# Exploring a minibinder for a KANL3/Tex30 hydrolase-like protein

The target is a KANL3/Tex30 alpha/beta hydrolase-like domain-containing protein from Acidimicrobium sp. BACL17 MAG-120823-bin42, possibly just one domain of it. Its site spans an N-terminal strand, nearby loops and a helix bearing both charged and nonpolar side chains.

Target sequence: MCIGYPLHPPKKPDQLRIAHLPQLNTQSLFISGTRDEFGTPAELGDALALLPAPPLVHLIDGGRHELQGHDELVATLIRQWLQTL

Starting minibinder, 93 residues: SVEAALDRVLISIRRRARRLRGLRRPAGVLARVRRGDHSIELRVPPPGDDGAPWIEMSVPSASAPSLRDVLAILSSPEFQRQFDRNLERVLRQ

Computed backbone of the complex, before any changes:
């Protein structure tokens, strides 16, 4: 699972960190904030389409890159994901 | 409860890992512990030039672990010592 995956540098949306995604073929969870400057929800959605197995994705409304203030929610999401394995 | 204990340890790990903010070097594996057929690996992959580290947790297993299995690994002294030792090593660099 990946929390706060930095898709690209904040001001360089063309420098995508996607090279390893086609090789991620296990059940996965991505948790990201809707205000993350390292990747918008739309950019993340496009990048995650590269995964051979579809991930579970949760977008935290108002969350930024570090998801500060959301630690309890993040823990709950991880626990729920573990129960789906 | 197992759920409350698991949530507490996950929150603690994330709070301590937040110290990696701004790290520009790969942190690598912070902890890897196996118990029985289950293992948990916590990694910080290379953040690139902008210092935006992220945390990956893998639970490689032939079968789905129970929440109790995950809690036992994450809360173990071995896992916690590895995590703290490697976190301090990375931050000191």
């Amino acid at each position: 699972m990946c929390i706060g995956y930095p898709l690209h540098p904040p001001k360089k949306p063309d420098q995508l960190r996607i090279a390893h995604l086609p090789q991620l073929n296990t059940q996965s969870l991505f948790i990201s904030g809707t205000r993350d400057e390292f990747g918008t929800p739309a950019e993340l959605g496009d990048a995650l389409a590269l995964l051979p197995a579809p991930p579970l994705v949760h977008l935290i409304d108002g969350g930024r890159h570090e998801l500060q203030g959301h630690d309890e929610l993040v823990a709950t999401l991880i626990r729920q994901w573990l129960q789906t394995l | 409860s197992v759920e409350a204990a698991l949530d507490r340890v996950l929150i603690s790990i994330r709070r301590r890992a937040r110290r990696l903010r701004g790290l520009r070097r790969p942190a690598g594996v912070l902890a890897r512990v196996r118990r029985g057929d289950h293992s948990i690996e916590l990694r910080v992959p290379p953040p690139g030039d902008d210092g935006a580290p992220w945390i990956e947790m893998s639970v490689p297993s032939a079968s789905a672990p129970s929440l109790r299995d995950v809690l036992a690994i994450l809360s173990s002294p071995e896992f916690q010592r590895q995590f703290d030792r490697n976190l301090e090593r990375v931050l000191r660099q």

All structures and outcomes here come from computation, and none from experiment.

Initially, the binder's first helix lies against the target helix from D71 to R79. Its third strand pairs with target M1 and I3, and its second helix meets target L82. Every mutation is in the binder, and each trial is compared with the baseline, the best design so far.

## Trial 1: P65V

What happens when valine replaces a loop proline?

Prediction: Computed binding holds steady, and the baseline stays. Both residues only graze target L82 and L85, while neighboring binder A64 loses its packing against L85.

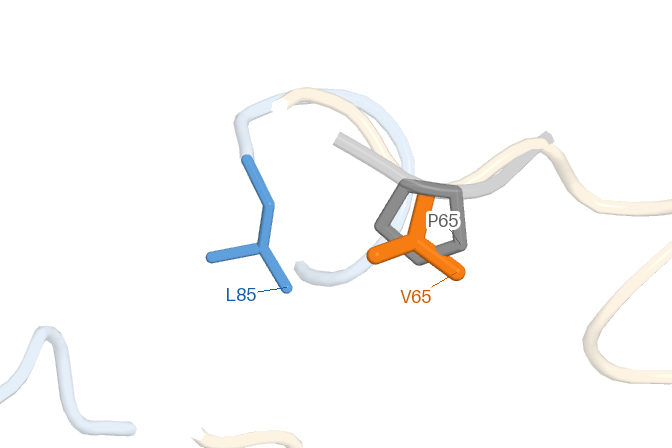
P65V beside target L85, with the old side chain gray, the new one orange and the target residue blue. Only one of the repeated predictions is pictured each time, with dashes for its possible hydrogen bonds; the discussion ignores those that don't recur across predictions.

## Trial 2: R15K

Can lysine stand in for this first-helix arginine?

Prediction: Computed binding is about the same, so R15 remains. Arginine forms a salt bridge with target D71, which lysine hardly reaches. That bridge appears dispensable in this design.

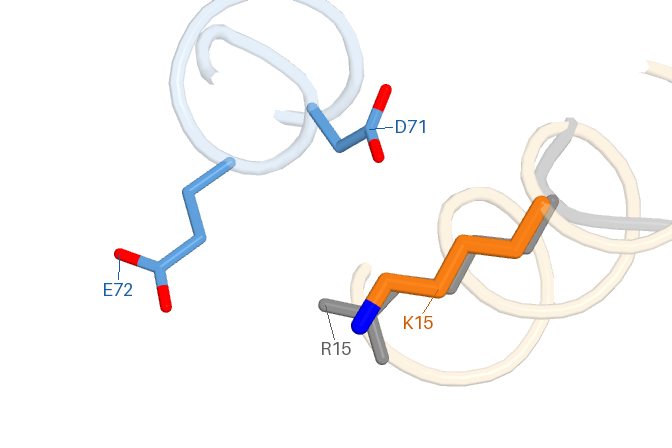
R15K with target D71 and E72.

## Trial 3: I55A

What follows from trimming a third-strand isoleucine to alanine?

Prediction: Little changes in computed binding, and I55 stays. Its backbone hydrogen bond to target I3 gives way to faint contacts with M1 and C2, and binder E56 stops packing against target C2. The contacts do not explain why these losses are tolerated.

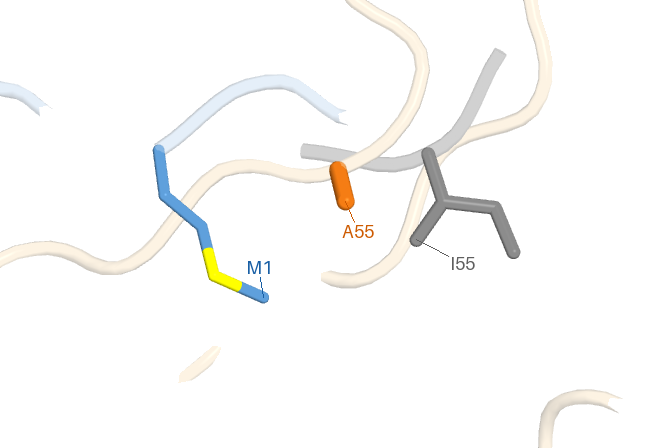
I55A with target M1.

## Trial 4: R14L

How does leucine compare with arginine at this first-helix position?

Prediction: Computed binding goes up, and R14L enters the baseline. Arginine rests against target I3 and V74, hydrogen-bonds to the E66 backbone and pairs with D71. Leucine instead packs against target D71, V74 and A75. Binder W54 and I55 gain contacts with target G4 and I3, respectively, although binder R21 loses its polar links to target E66 and Q68. A compact hydrophobic side chain may suit the nonpolar patch around V74 well enough to outweigh the lost polar bonds.

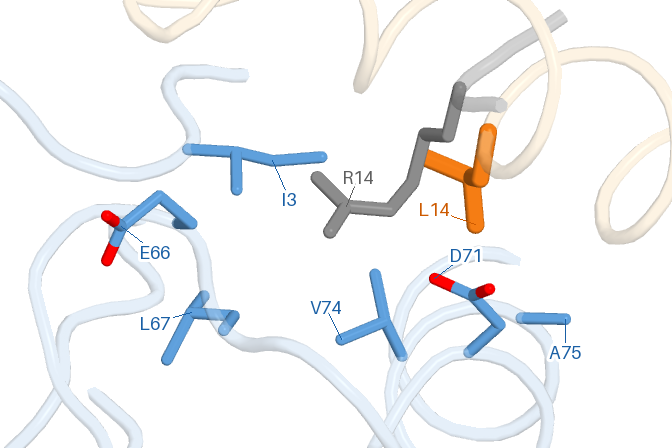
R14L among target I3, E66, D71, V74 and A75.

## Trial 5: P65V

What does the loop valine do now that L14 is present?

Prediction: This time computed binding goes up, and P65V is kept. Proline brushes target L82 and L85, and valine only L82. Elsewhere, binder V59 gains packing against L82 and binder D50 bridges to target R17, while binder W54 leaves target G4. The benefit may be indirect, showing that a mutation's effect can depend on the surrounding sequence.

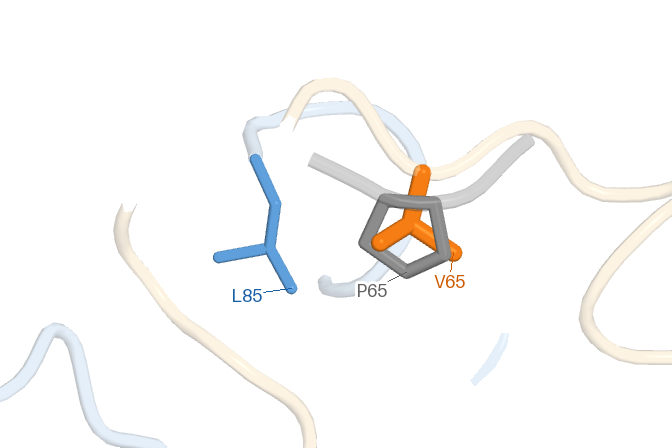
P65V near target L85.

## Trial 6: P60G

Does exchanging a rigid proline for flexible glycine in the third strand matter?

Prediction: Computed binding stays level, leaving the baseline as it is. Neither residue makes lasting contact with the target.

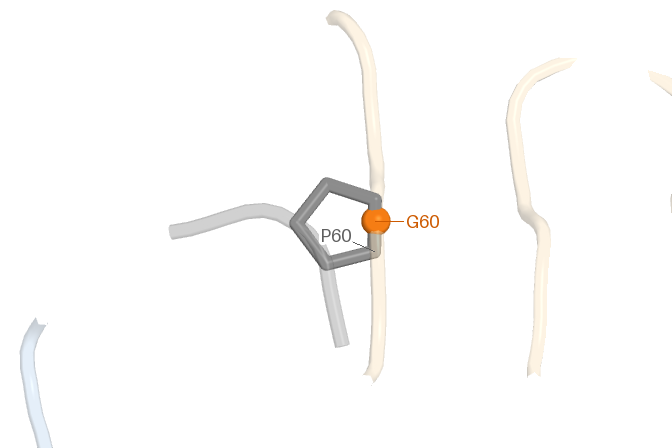
P60G, with no target residue close enough to draw.

## Trial 7: D50A

What if this binder loop loses a negative charge?

Prediction: There is no clear shift in computed binding, and D50 is retained. Aspartate touches target P9 and forms a salt bridge with R17, whereas alanine lies against target P6 and H8. The new packing may offset the missing bridge.

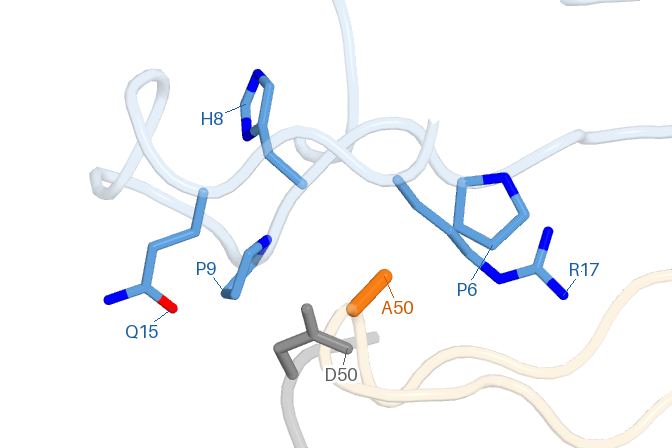
D50A with target P6, H8, P9 and R17.

## Trial 8: A5R, D49E, D69A

What comes of adding arginine to the first helix, lengthening a loop acid and removing an acid from the second helix?

Prediction: Together they send computed binding up, and all three are carried forward. None of these positions contacts the target steadily, before or after. Binder D50 switches its salt bridge from target R17 to K12, while binder L14 gains packing against target A75 and binder W54 against G4. These adjustments may contribute, but no single mutation can be credited.

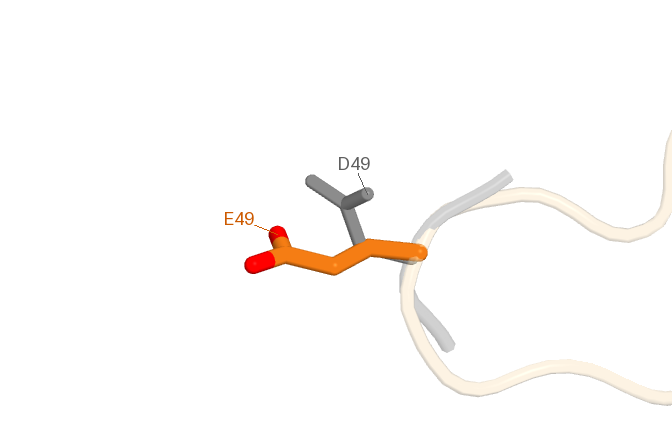
D49E, with no target residue within drawing range.

## Trial 9: R15N, D50S, V59T, V65I

How does the binder respond to three neutral polar residues and a larger loop side chain?

Prediction: Computed binding goes down sharply, and the set is discarded. Binder N15 loses the salt bridge to target D71, and S50 trades target P9 and K12 for P6. In the third strand, T59 gives up valine's packing against target W81 and L82. Binder I65 only skims target L82, where valine packs against both L82 and L85. Placing a hydroxyl at this hydrophobic patch is a plausible cost, though the four effects cannot be separated.

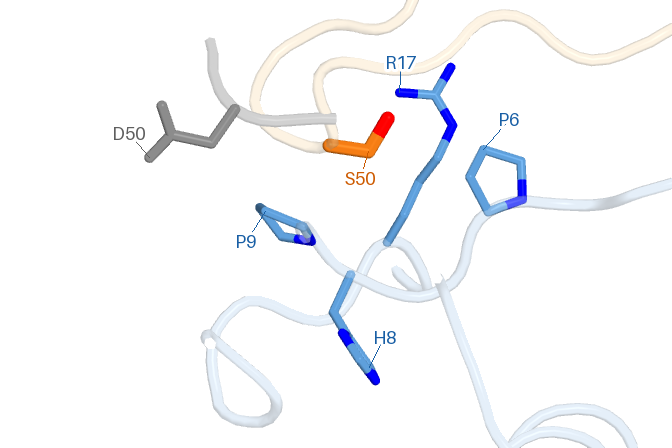
D50S with target P6, H8, P9 and R17, the old binder overlaid on the new pose.

## Trial 10: R35L, P46H, P60G, S63T

What happens when P60G returns alongside a first-strand mutation and two loop mutations?

Prediction: Computed binding goes up, making this the new baseline. All four positions lack stable target contacts in either form. However, binder P47, next to the new histidine, now rests against target P6 and R17, while binder L14 loses target A75. The group may act by reshaping the loop, with each member's share unknown.

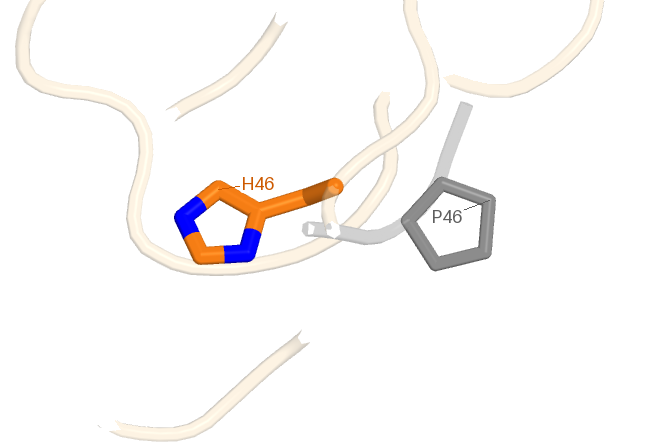
P46H, with no target residue near enough to show.

## Trial 11: E3R, A4I, A52H

What is the effect of a charge reversal and an isoleucine in the first helix, plus a loop histidine?

Prediction: Computed binding goes down a long way, so none is adopted. Binder R3 still touches target R79, but now puts two positive charges together. Binder position 4 stays out of contact. H52 keeps alanine's contacts with target F38 and H65 and adds a hydrogen bond to H65, while the backbone of binder P53 loses its own. Repulsion and loop crowding could both contribute.

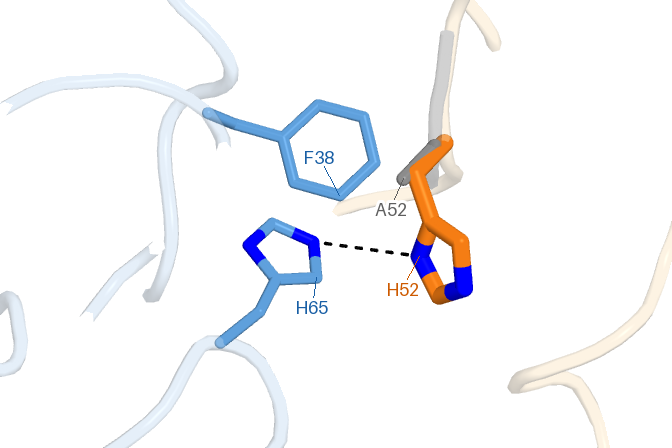
A52H with target F38 and H65.

## Trial 12: L10W

How does a bulky tryptophan fare in place of this first-helix leucine?

Prediction: Computed binding is essentially unchanged, and L10 stays. Tryptophan preserves the packing against target A75 and I78 and also reaches M1. Other contacts shift both ways: binder D7 gains target A75, for example, while binder I11 loses it. Gains and losses may cancel.

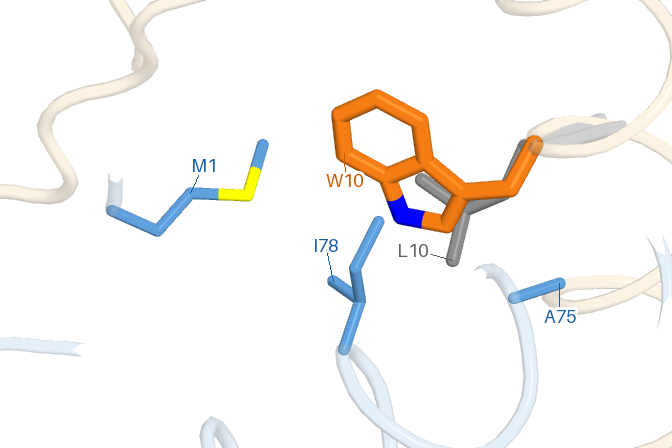
L10W with target M1, A75 and I78.

## Trial 13: A52E

What does glutamate alone do at loop position 52?

Prediction: It takes computed binding down, and alanine is retained. Both residues pack against target F38 and H65, and binder R21 even gains a salt bridge to target E66, so the contacts offer no direct explanation. A larger, polar side chain may fit poorly here, a reading also consistent with the set containing A52H.

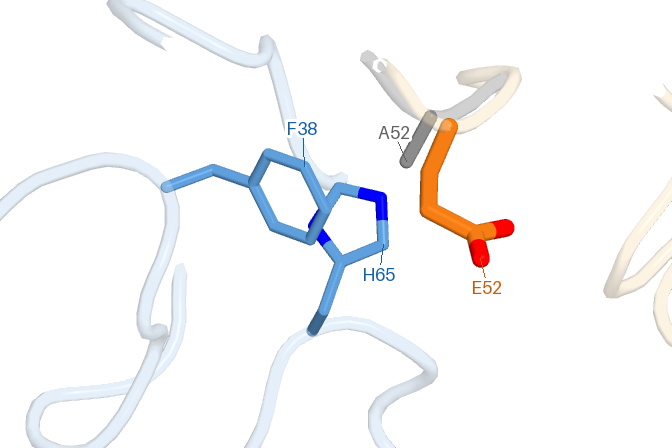
A52E beside target F38 and H65.

## Trial 14: W54Y

Does it matter which of these aromatic residues occupies the loop?

Prediction: Computed binding scarcely moves, and the baseline keeps W54. Tyrosine covers the same target residues, C2, Y5 and P6, suggesting that either ring system can serve this surface.

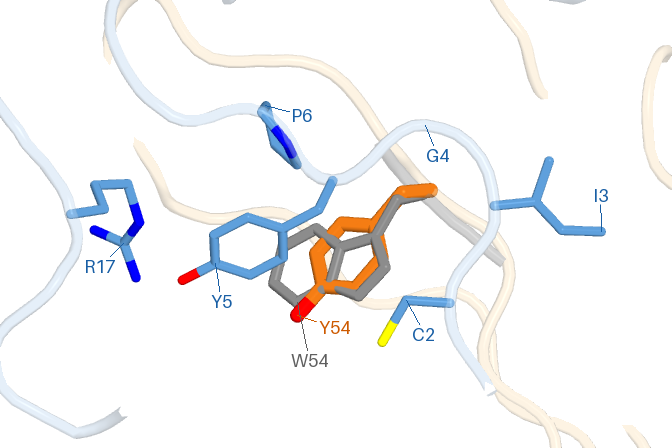
W54Y with target C2, Y5, P6 and their neighbors.

## Trial 15: M57W

What if tryptophan replaces the third strand's methionine?

Prediction: Computed binding goes down steeply, so M57 stays. Both residues pack against target M1 and share a backbone hydrogen bond with it. The losses lie elsewhere: binder I55 leaves target I3, and binder P47 leaves target P6 and R17. The rigid ring may disturb a fit that flexible methionine allows.

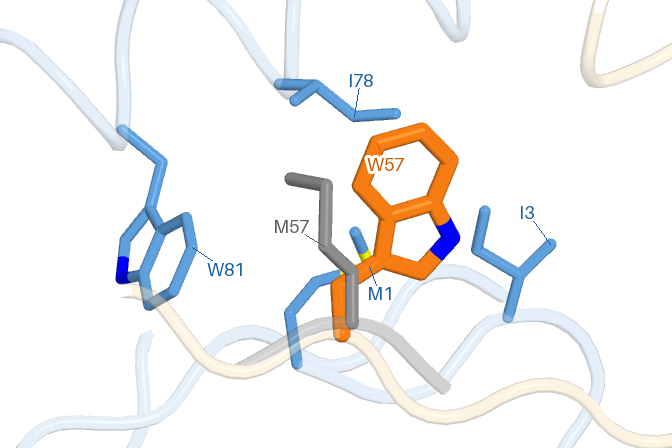
M57W among target M1, I3, I78 and W81.

## Trial 16: L14A, E56S, V59F

What results from shrinking two interface side chains while enlarging another?

Prediction: Computed binding goes far down, and the baseline stands. Binder A14 loses leucine's packing against target V74, and S56 loses glutamate's against target C2. Binder F59 meets target W81 and L82, as valine does. Lost packing may be responsible, though the bulk of phenylalanine cannot be ruled out.

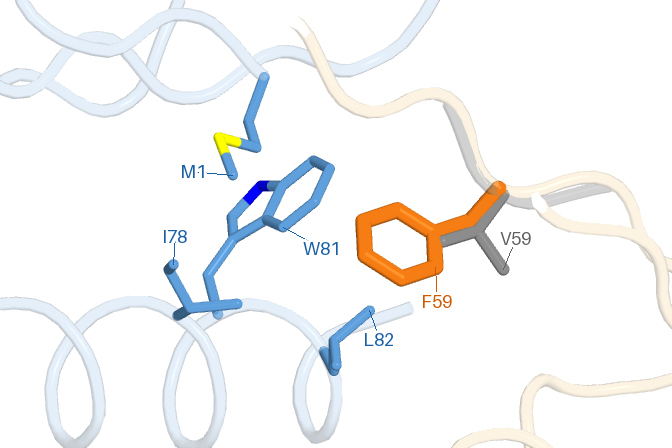
V59F with target M1, I78, W81 and L82.

## Trial 17: D7E, L14M, R18L, P47G

How do three first-helix mutations combine with a loop glycine?

Prediction: Computed binding goes down, and the combination is dropped. Binder E7 keeps the salt bridge to target R79 and adds T76, while M14 reaches target I78 as well as V74. Binder L18 touches target D71 but loses arginine's salt bridge to it and hydrogen bond to the E66 backbone. Binder G47 exchanges packing against target P6 and R17 for a backbone hydrogen bond to R17. The losses at binder positions 18 and 47 may outweigh the additions.

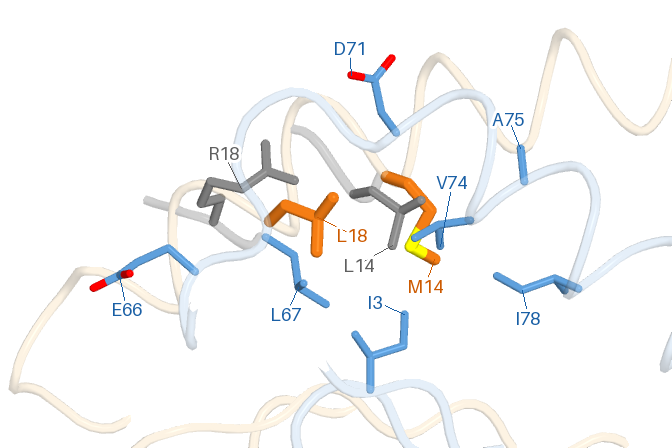
R18L and L14M with target E66, D71, V74 and I78.

## Trial 18: P45T, T63P, V65I

What follows when the loops lose one proline, gain another and swap valine for isoleucine?

Prediction: The trio moves computed binding down and is not kept. Binder positions 45 and 63 have no persistent target contact either way. V65 packs against target L82 and L85 and forms a backbone hydrogen bond with L85, whereas I65 merely brushes L82. Binder V59 and L67 also lose target L82. Either isoleucine or the altered loop backbone could unsettle this patch.

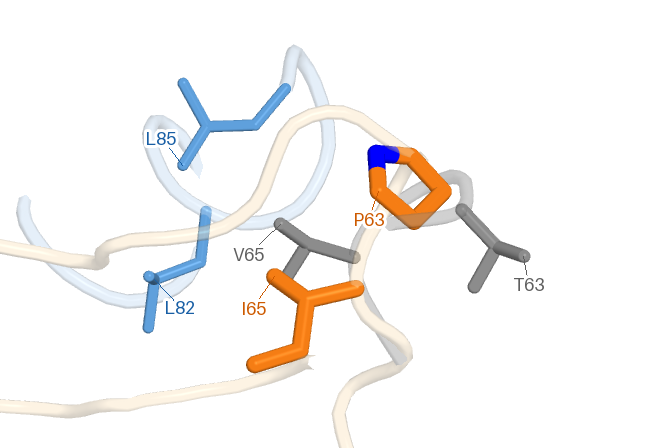
V65I and T63P with target L82 and L85.

## The resulting design and the target's preferences

The best design comes from trial 10, with computed binding far above the start. It carries A5R, R14L, R35L, P46H, D49E, P60G, S63T, P65V and D69A.

Final sequence: SVEARLDRVLISILRRARRLRGLRRPAGVLARVRLGDHSIELRVPHPGEDGAPWIEMSVGSATAVSLRAVLAILSSPEFQRQFDRNLERVLRQ

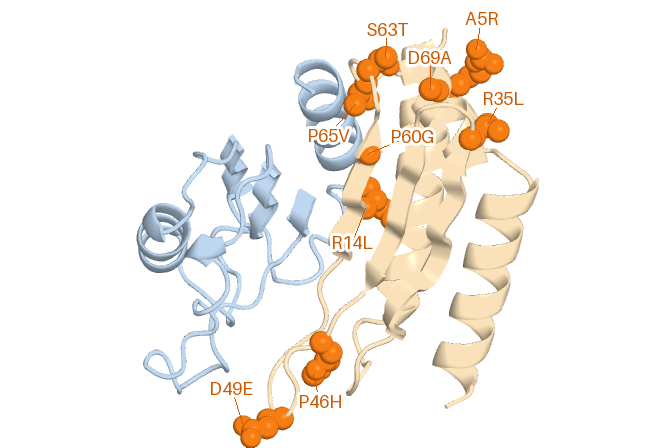
The final complex, with the target pale blue, the binder pale orange and side chains that differ from the start as orange spheres.

Along the binder's first helix, the predictions favor a hydrophobic center with complementary charges on either side. Binder L10, I11 and L14 cover target V74, A75 and I78, with leucine at 14 supported by a single-mutation trial. Acidic binder E3 and D7 face target R79, while basic R15 and R18 face target D71.

The favored third strand pairs with target M1 and I3 through binder M57 and I55. The preceding loop suits a small A52 against target F38 and H65, and an aromatic residue at 54. Nonpolar binder V59, V65, L67 and V70 surround target L82.

The predictions argue against glutamate at binder position 52 and tryptophan at 57. Less certainly, because these mutations come in groups, they discourage a positive charge at 3, alanine at 14, loss of arginine at 18, histidine at 52 and replacement of the valines at 59 and 65.